# Tuning a nanobody against OsmC, one interface change after another

The starting design is a 125-residue nanobody that lays all three of its binding loops, CDR1 to CDR3, against the strands of the osmotically inducible protein OsmC from Synechococcales. Every structure and every shift in binding described here is computed, and none has been checked by measurement.

The target, possibly one domain of the full protein: MTSRTFQFRLRSSQGGPELTSQSVELERLSEEGDWQPQNPSLSTPPFRLHLIALLLCLHVHLISEARERQIPLQQVLADLSVTVSNSWDLEAVVAAFQLRLDPGASAEARAHASDEAIGAMRQRMQHSPVPRNRPAAVPMTLTIALQN

The starting nanobody: QVQLVESGGGSVQAGGSLRLSCAASGYTSSILSMGWFRQAPGKEREGVAALLTLTGITYYADSVKGRFTVSLDNAKNTVYLQMNSLKPEDTALYYCAAPPRLLGRRILKKDMDYWGQGTQVTVSA

Computed backbone of the complex, before any changes:
Amino acid sequence: MTSRTFQFRLRSSQGGPELTSQSVELERLSEEGDWQPQNPSLSTPPFRLHLIALLLCLHVHLISEARERQIPLQQVLADLSVTVSNSWDLEAVVAAFQLRLDPGASAEARAHASDEAIGAMRQRMQHSPVPRNRPAAVPMTLTIALQN
Amino acid sequence: QVQLVESGGGSVQAGGSLRLSCAASGYTSSILSMGWFRQAPGKEREGVAALLTLTGITYYADSVKGRFTVSLDNAKNTVYLQMNSLKPEDTALYYCAAPPRLLGRRILKKDMDYWGQGTQVTVSA
């Protein structure tokens, strides 16, 4: 039994109460083990676009949920690891998000990122359009952690 | 909370083999990657091997390629470093470490969040 593997990571920064995007950087792990910048286009292999869409959908909904909850995000780090069967079926998805809050934010604003809020955000992200439409048998593990 | 415990170190003659273990506990989130490092006397701590836990992808420092193999036992939440054809220059304190992110080919100390206490490997000529 042979599996194919794909690893992506994303770094983004946000500003202001609306969490306006300031930067987004996407990288893919090459066969040689180097992280390579990704700039998706119409020439990008379609399956790679599919996996990138999975990560971006999770990211977009994370930002939307944080905005609604008035969480003072400054930076997001995301990692996605995917296994795919020899016949190109998804086997497993692992996504991990690490949130850095604005160090200038008040204690009240920082408290919006409670364990309960994070848990609710994780549930909403898992049920967002792209993750939700993966085959039901494909497990996805999604974690969200606050960074200092 | 998160604990990494190495074991399996010891003394061996050149050409011999040892298997190190790194048992992980106390995680509240998925471990994406594990790394092995070593520090020889008078040298900086250097990356030796990396494992991406979901996919099984491994990376090795050039100095150990072909001689060292990293593996994972998911049931025991334990990562192993099999060290074959050992040389005196492999003598070092060996550490396992866990980063917050997926590792690539460059295995850097600065990328790690959690460290074990280390296990000594001594290879005599």

Residues are numbered sequentially along each chain, without an antibody numbering scheme. In CDR1, binder L32 rests on target D79 and A96. From CDR2, L52 meets target Q7, L54 covers target S81, T83 and V94, T55 touches target T5, and Y59 lies against target G33.

In CDR3, the backbone of P100 hydrogen-bonds to target Q98. Binder R101 forms a salt bridge with target D79, close to the like charges of target R9 and R11. Binder L102 nestles among target Q7, W35, D79 and S81, and binder R105 pairs with target D34.

Each candidate is compared with the parent sequence, meaning the best design up to that point.

## S29D and Y59E

S29D with Y59E versus the parent sequence: far weaker predicted binding. Binder S29 only grazes target T143, while Y59 lies on target G33. The variant has no reliable modelled placement. Losing an aromatic ring against glycine, which leaves its backbone exposed, could be costly, but so could either new negative charge.

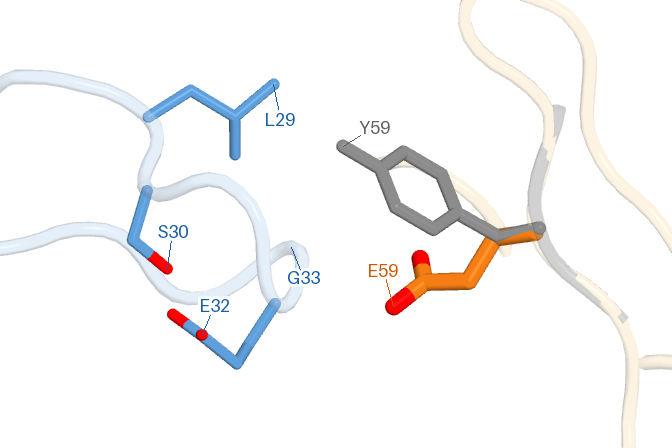
Y59E overlaid on the earlier pose near target L29, S30, E32 and G33, with the old side chain gray, the new one orange and target residues blue. Throughout, dashed lines are the polar contacts of just the one model drawn; only those that persist from model to model count as bonds in the text.

## I57R

The I57R variant probably binds the target better, according to the prediction. In CDR2, isoleucine merely brushes target T5 and Q7. Arginine hydrogen-bonds to Q7, lies along target L29 and reaches the backbone of target S30 and E31. Nearby, binder T55 also gains a bond to Q7. A long side chain tipped with hydrogen-bond donors seems well suited to these polar groups. I57R is carried forward.

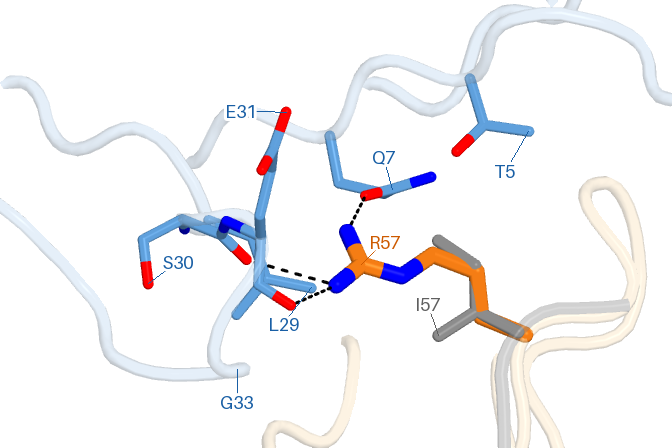
I57R among target T5, Q7, L29, S30, E31 and G33.

## S30T and L32I

Should the binder carry S30T and L32I, its affinity is predicted to fall sharply. Binder position 30 gives up faint contacts with target V94, T141 and T143. Position 32 keeps target D79 but loses A96, and binder L54 sheds some packing too. Both new residues branch right beside the backbone, which may distort the fit of CDR1, though neither can be blamed individually.

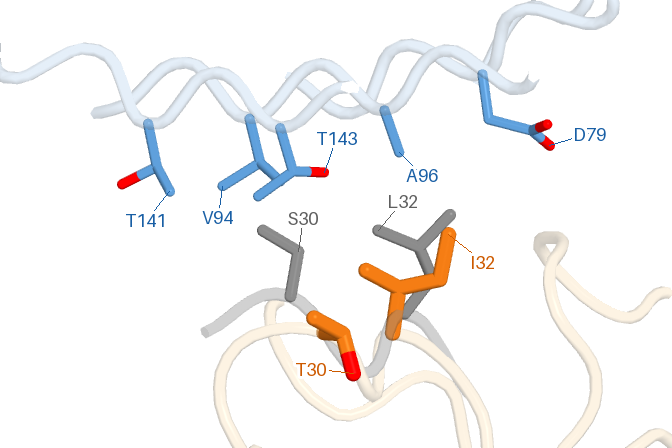
S30T and L32I beside target D79, V94, A96, T141 and T143.

## L52I and P100S

L52I with P100S against the parent sequence: much weaker, as computed. In the parent, binder L52 sits against target Q7 and P100 against target Q98. No trustworthy arrangement emerges for the variant. Serine could loosen CDR3 by removing proline's backbone restraint, while isoleucine changes the shape presented by CDR2. This candidate cannot separate the two effects.

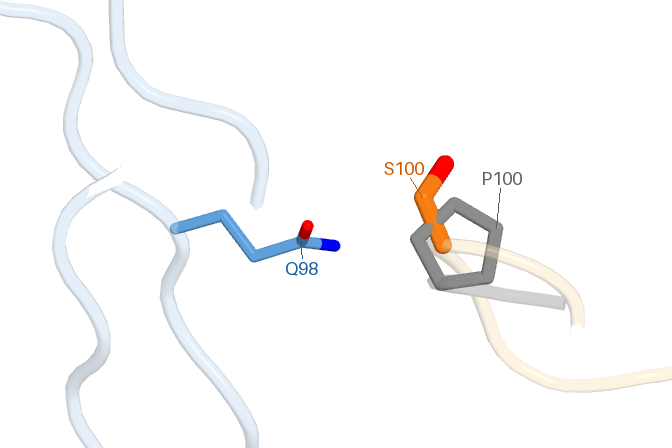
P100S next to target Q98.

## R106K

The R106K variant is expected to bind the target worse. Neither arginine nor lysine holds a steady target contact at this CDR3 position, and the charge is unchanged. Elsewhere, binder L32 loses target A96, and L54 loses target V82 and A92. An indirect shift is possible, but local contacts do not explain the result.

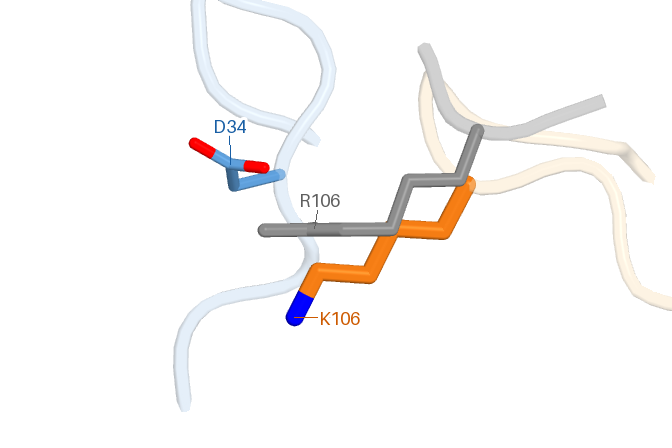
R106K near target D34.

## L54H and L102N

With L54H and L102N, the binder's computed affinity drops steeply. Binder L54 spreads over a target patch that includes S81, T83 and V94, and L102 fits against target Q7, W35, D79 and S81. The variant cannot be placed with confidence. Making two well-packed leucines more polar plausibly sacrifices nonpolar contact without supplying hydrogen bonds in return.

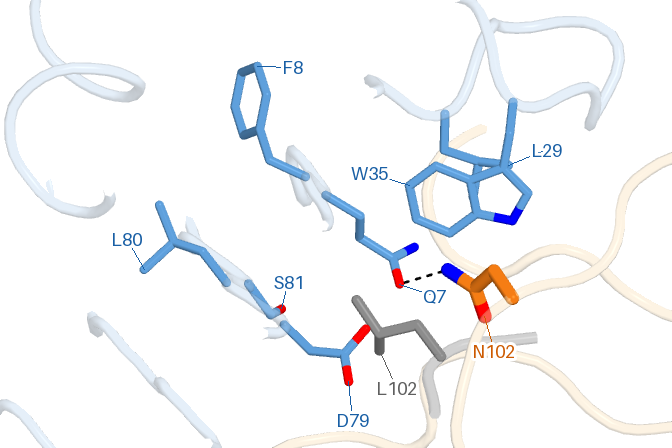
L102N with target Q7, F8, L29, W35, D79, L80 and S81.

## L102M and R106K

L102M with R106K versus the parent sequence: stronger in the prediction. Binder M102 keeps leucine's packing against target Q7, W35 and D79 and its backbone bond to D79. It lets go of target S81 but adds backbone hydrogen bonds to target R9 and W35. Binder K106 only skims target D34, and some CDR2 packing is lost.

Because R106K alone is unfavorable on the same parent, the gain points to L102M, possibly in cooperation with the lysine. Flexible, unbranched methionine may let the loop settle while keeping the contact nonpolar. Both replacements are carried forward, joining I57R.

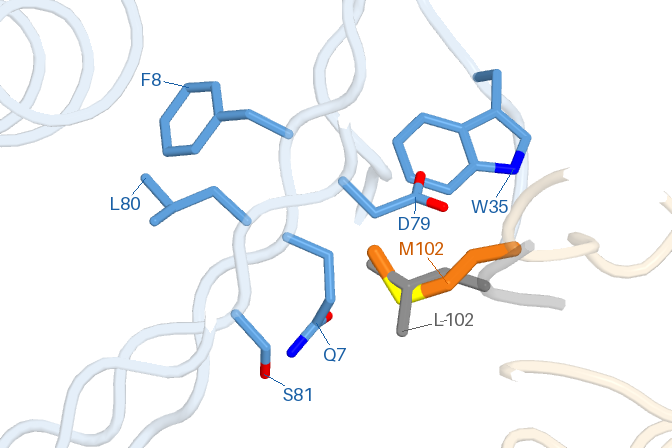
L102M among target Q7, F8, W35, D79, L80 and S81.

## Y59R

The Y59R variant is predicted to bind far worse. The parent's tyrosine rests on target G33, and with arginine there is no dependable bound model. The contact looks modest, but this single replacement suggests that the ring matters, either as a flat surface against the target or as support for the binder's own loops.

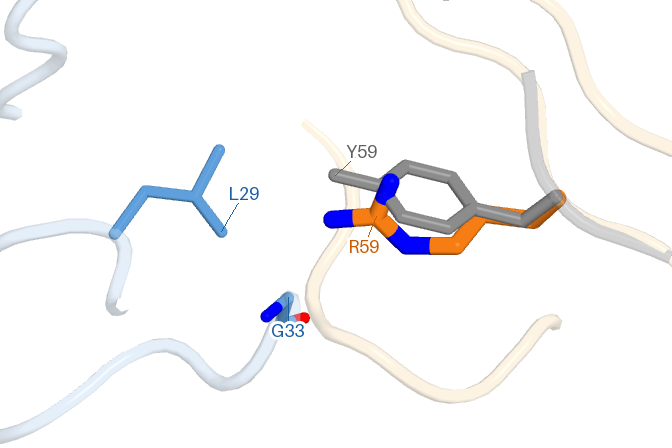
Y59R overlaid on the earlier pose beside target L29 and G33.

## R101Y

Should the binder carry R101Y, its modelled affinity falls a long way. Binder R101 lies against target R9 and R11, an apparently awkward meeting of positive charges, yet tyrosine leaves the complex without a convincing pose. Arginines can stack on one another, and the nearby target D79 may offset their repulsion. Like charges in proximity are not necessarily a defect.

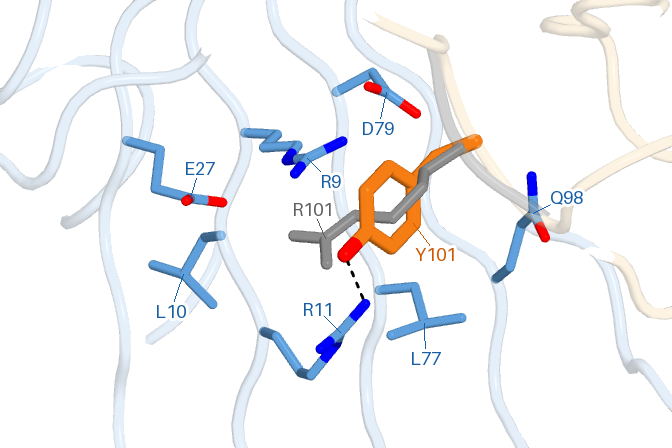
R101Y near target R9, L10, R11, E27, L77, D79 and Q98.

## L32F and R105Y

L32F with R105Y compared with the parent sequence: far weaker predicted binding. Binder L32 fits against target D79 and A96, while R105 bonds to the backbone of target E32 and G33 and forms a salt bridge with D34. The variant's placement is uncertain. Tyrosine cannot preserve that charge pair and phenylalanine may crowd its site, so either could contribute.

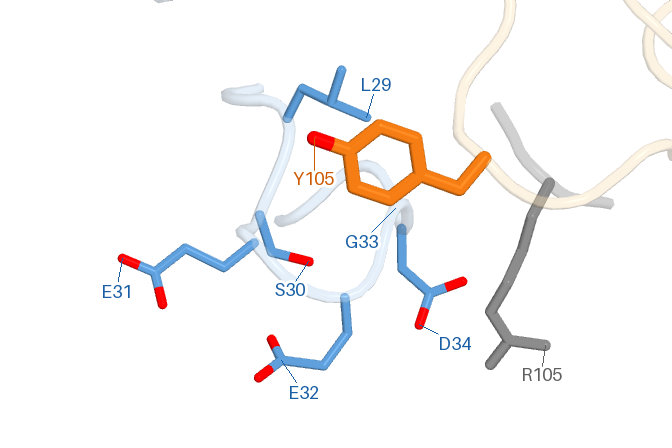
R105Y alongside the target stretch from L29 to D34.

## Y59H and L103I

The variant with Y59H and L103I probably binds much worse, going by the calculation. Binder Y59 covers target G33, whereas L103 has only a glancing contact with target W35. No reliable complex shows where the new side chains go. Histidine's smaller, more polar ring and isoleucine's shifted branch are both plausible causes.

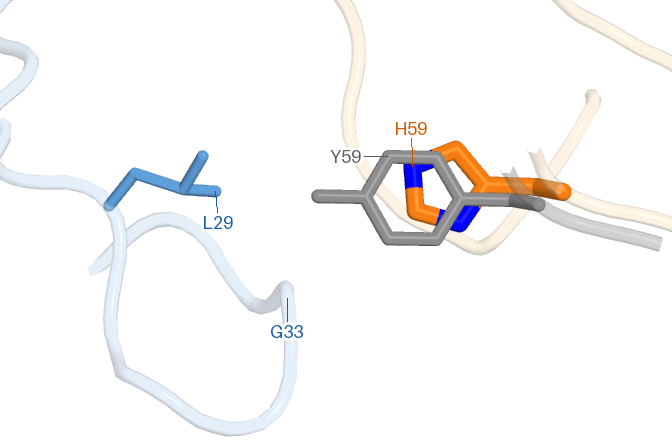
Y59H beside target L29 and G33.

## L103Q

If the binder takes L103Q, its affinity is expected to fall heavily. Leucine hardly reaches target W35, yet the glutamine variant finds no well-defined binding position. So slight a contact does not account for the loss. Binder L103 may instead help hold CDR3 in shape.

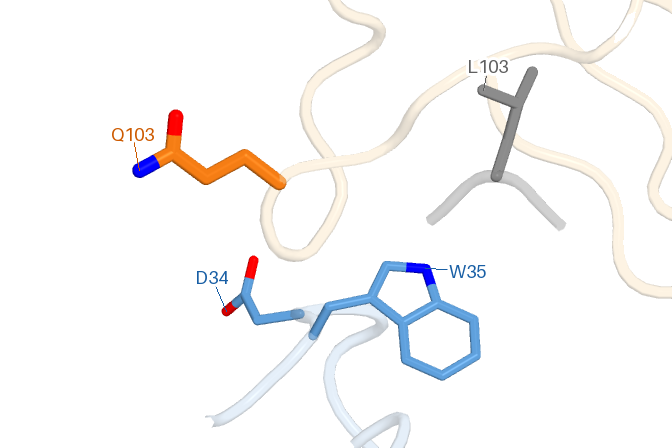
L103Q overlaid on the earlier pose near target D34 and W35.

## L54M and R57L

L54M with R57L versus the parent sequence: weaker, as modelled. Methionine at binder position 54 keeps target V94 and adds D79 and S81. Leucine at 57 loses arginine's hydrogen bond to target Q7 and only brushes target T5, Q7 and L29. The lost polar contact may outweigh the extra packing, which would agree with I57R, although the replacements are not separated here.

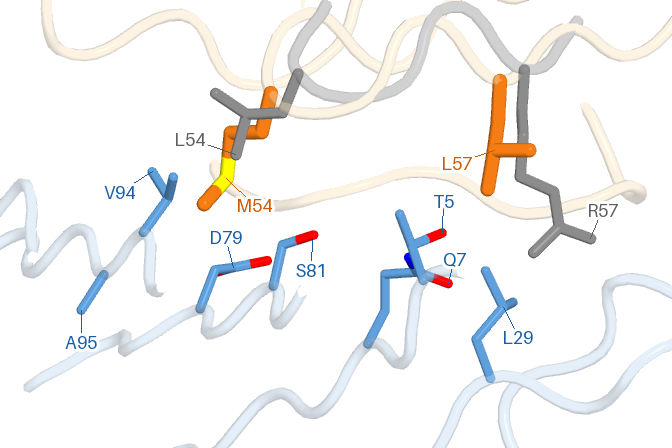
L54M and R57L with target T5, Q7, L29, D79, S81, V94 and A95.

## D113Y

The D113Y variant is predicted to bind the target better. In CDR3, aspartate hydrogen-bonds to target Q147. Tyrosine instead lies against Q147 and bonds to the backbone of target N148, at the end of the chain. Binder R57 also gains a bond to the backbone of target S30, while P100 loses its bond to target Q98.

The likely advantage is that tyrosine offers both a broad packing surface and a polar tip with longer reach. D113Y joins the parent sequence.

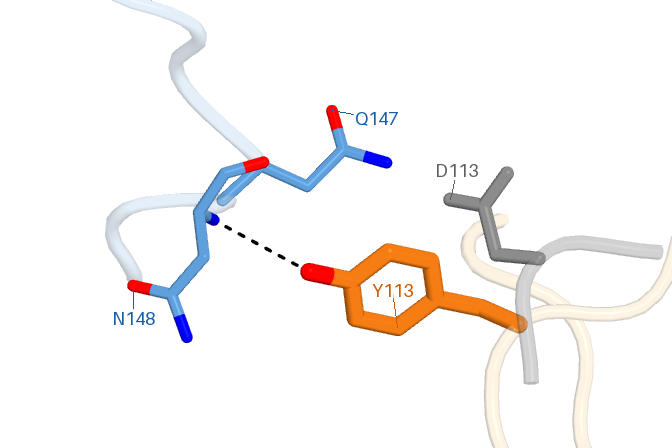
D113Y against target Q147 and N148.

## S30N and L52I

Should the binder carry S30N and L52I, its predicted affinity falls. Where binder S30 just grazes target Q98 and T143, asparagine contacts Q98 and A145 and hydrogen-bonds to T143 and the backbone of target F97. Meanwhile, binder position 52 loses its light touch on target Q7 and L29, and R57 comes away from L29. The new CDR1 bonds apparently fail to compensate, perhaps because polar groups must give up water to form them.

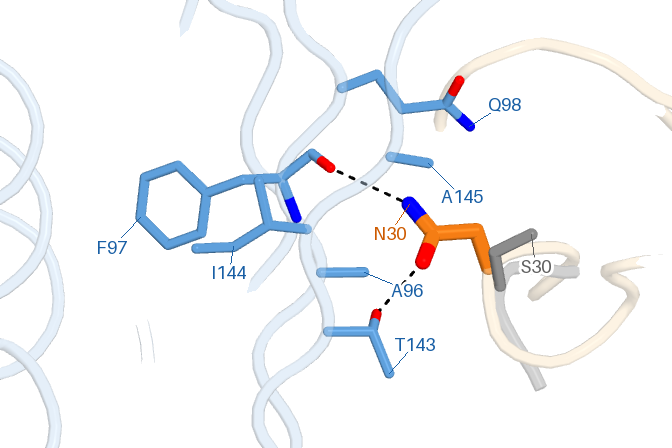
S30N among target A96, F97, Q98, T143, I144 and A145.

## L103V

L103V against the parent sequence: far weaker computed binding. Leucine lightly touches target L29 and W35, and valine is similarly distant from target R9 and W35. Next door, binder M102 loses its backbone bond to W35, although P100 regains its bond to target Q98. Since polar glutamine and nonpolar valine both fare badly, leucine's particular shape probably supports the loop.

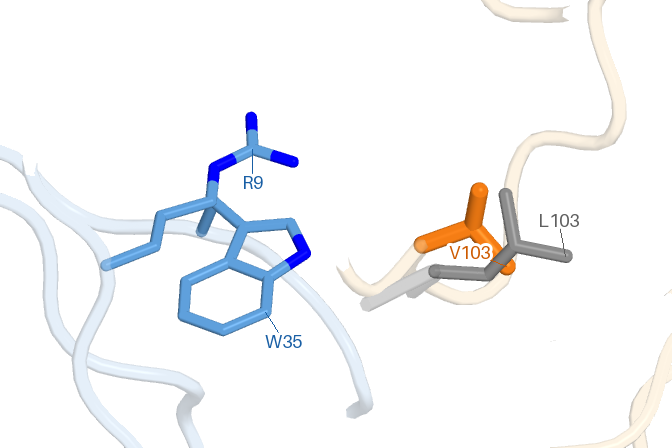
L103V near target R9 and W35.

## Y27R

The Y27R variant probably binds about equally well in the model. In CDR1, tyrosine rests on target A145, while arginine forms a salt bridge with target D115 instead. This looks like an even trade of packing for charge pairing. The parent sequence keeps Y27.

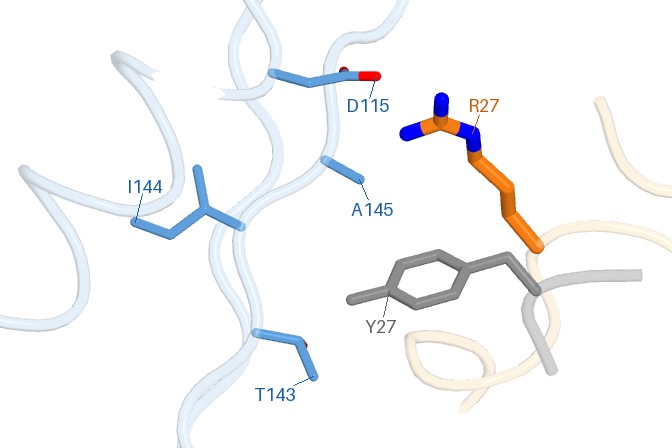
Y27R with target D115, T143, I144 and A145.

## L52I

With L52I alone, the binder's affinity is expected to fall. The faint contacts of binder L52 with target Q7 and L29 disappear, and R57 again loses its packing against L29. Moving the side chain's branch seems to disturb the neighboring arginine. This replacement could therefore explain the loss seen alongside S30N, leaving the asparagine's own effect unknown. L52 stays.

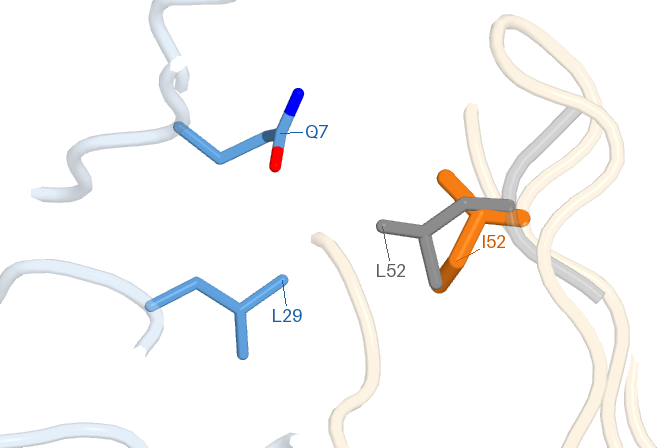
L52I beside target Q7 and L29.

## The resulting design

The best design carries I57R, L102M, R106K and D113Y. It is predicted to bind far better than the starting nanobody, and its interface is modelled with confidence.

Its sequence: QVQLVESGGGSVQAGGSLRLSCAASGYTSSILSMGWFRQAPGKEREGVAALLTLTGRTYYADSVKGRFTVSLDNAKNTVYLQMNSLKPEDTALYYCAAPPRMLGRKILKKDMYYWGQGTQVTVSA

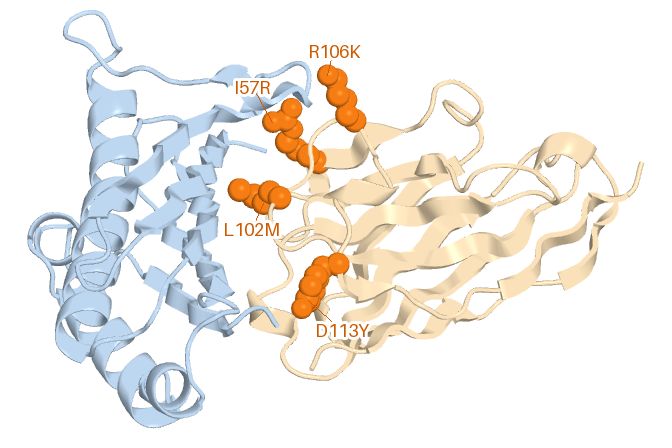
The whole final complex, with the target pale blue, the binder pale orange and side chains that differ from the start as orange spheres.

## What this target wants from a binder

In CDR3, the predictions favor a flexible nonpolar side chain at binder position 102, where methionine lies against target Q7, W35 and D79 and leaves the backbone able to hydrogen-bond. They favor keeping arginine at 101, against target R9, and leucine at 103. At 113, tyrosine suits target Q147 and N148 better than aspartate. Lysine at 106 shows no benefit by itself.

In CDR2, they favor a long hydrogen-bond donor at 57, with arginine reaching the target backbone at S30 and E31, together with tyrosine at 59 over target G33 and leucine at 52. Binder L32, L54 and P100 supply nonpolar packing, and R105 supplies a positive partner for target D34. These four seem worth preserving, though each is changed only in combination. Binder position 27 accepts either tyrosine or arginine.

The predictions argue against putting a charge at 59, making the packed nonpolar positions polar, or removing R101 simply because it has positive neighbors. They also discourage treating leucine, isoleucine and valine as interchangeable: at 52 and 103, small changes of shape lower predicted binding even though those residues scarcely reach the target.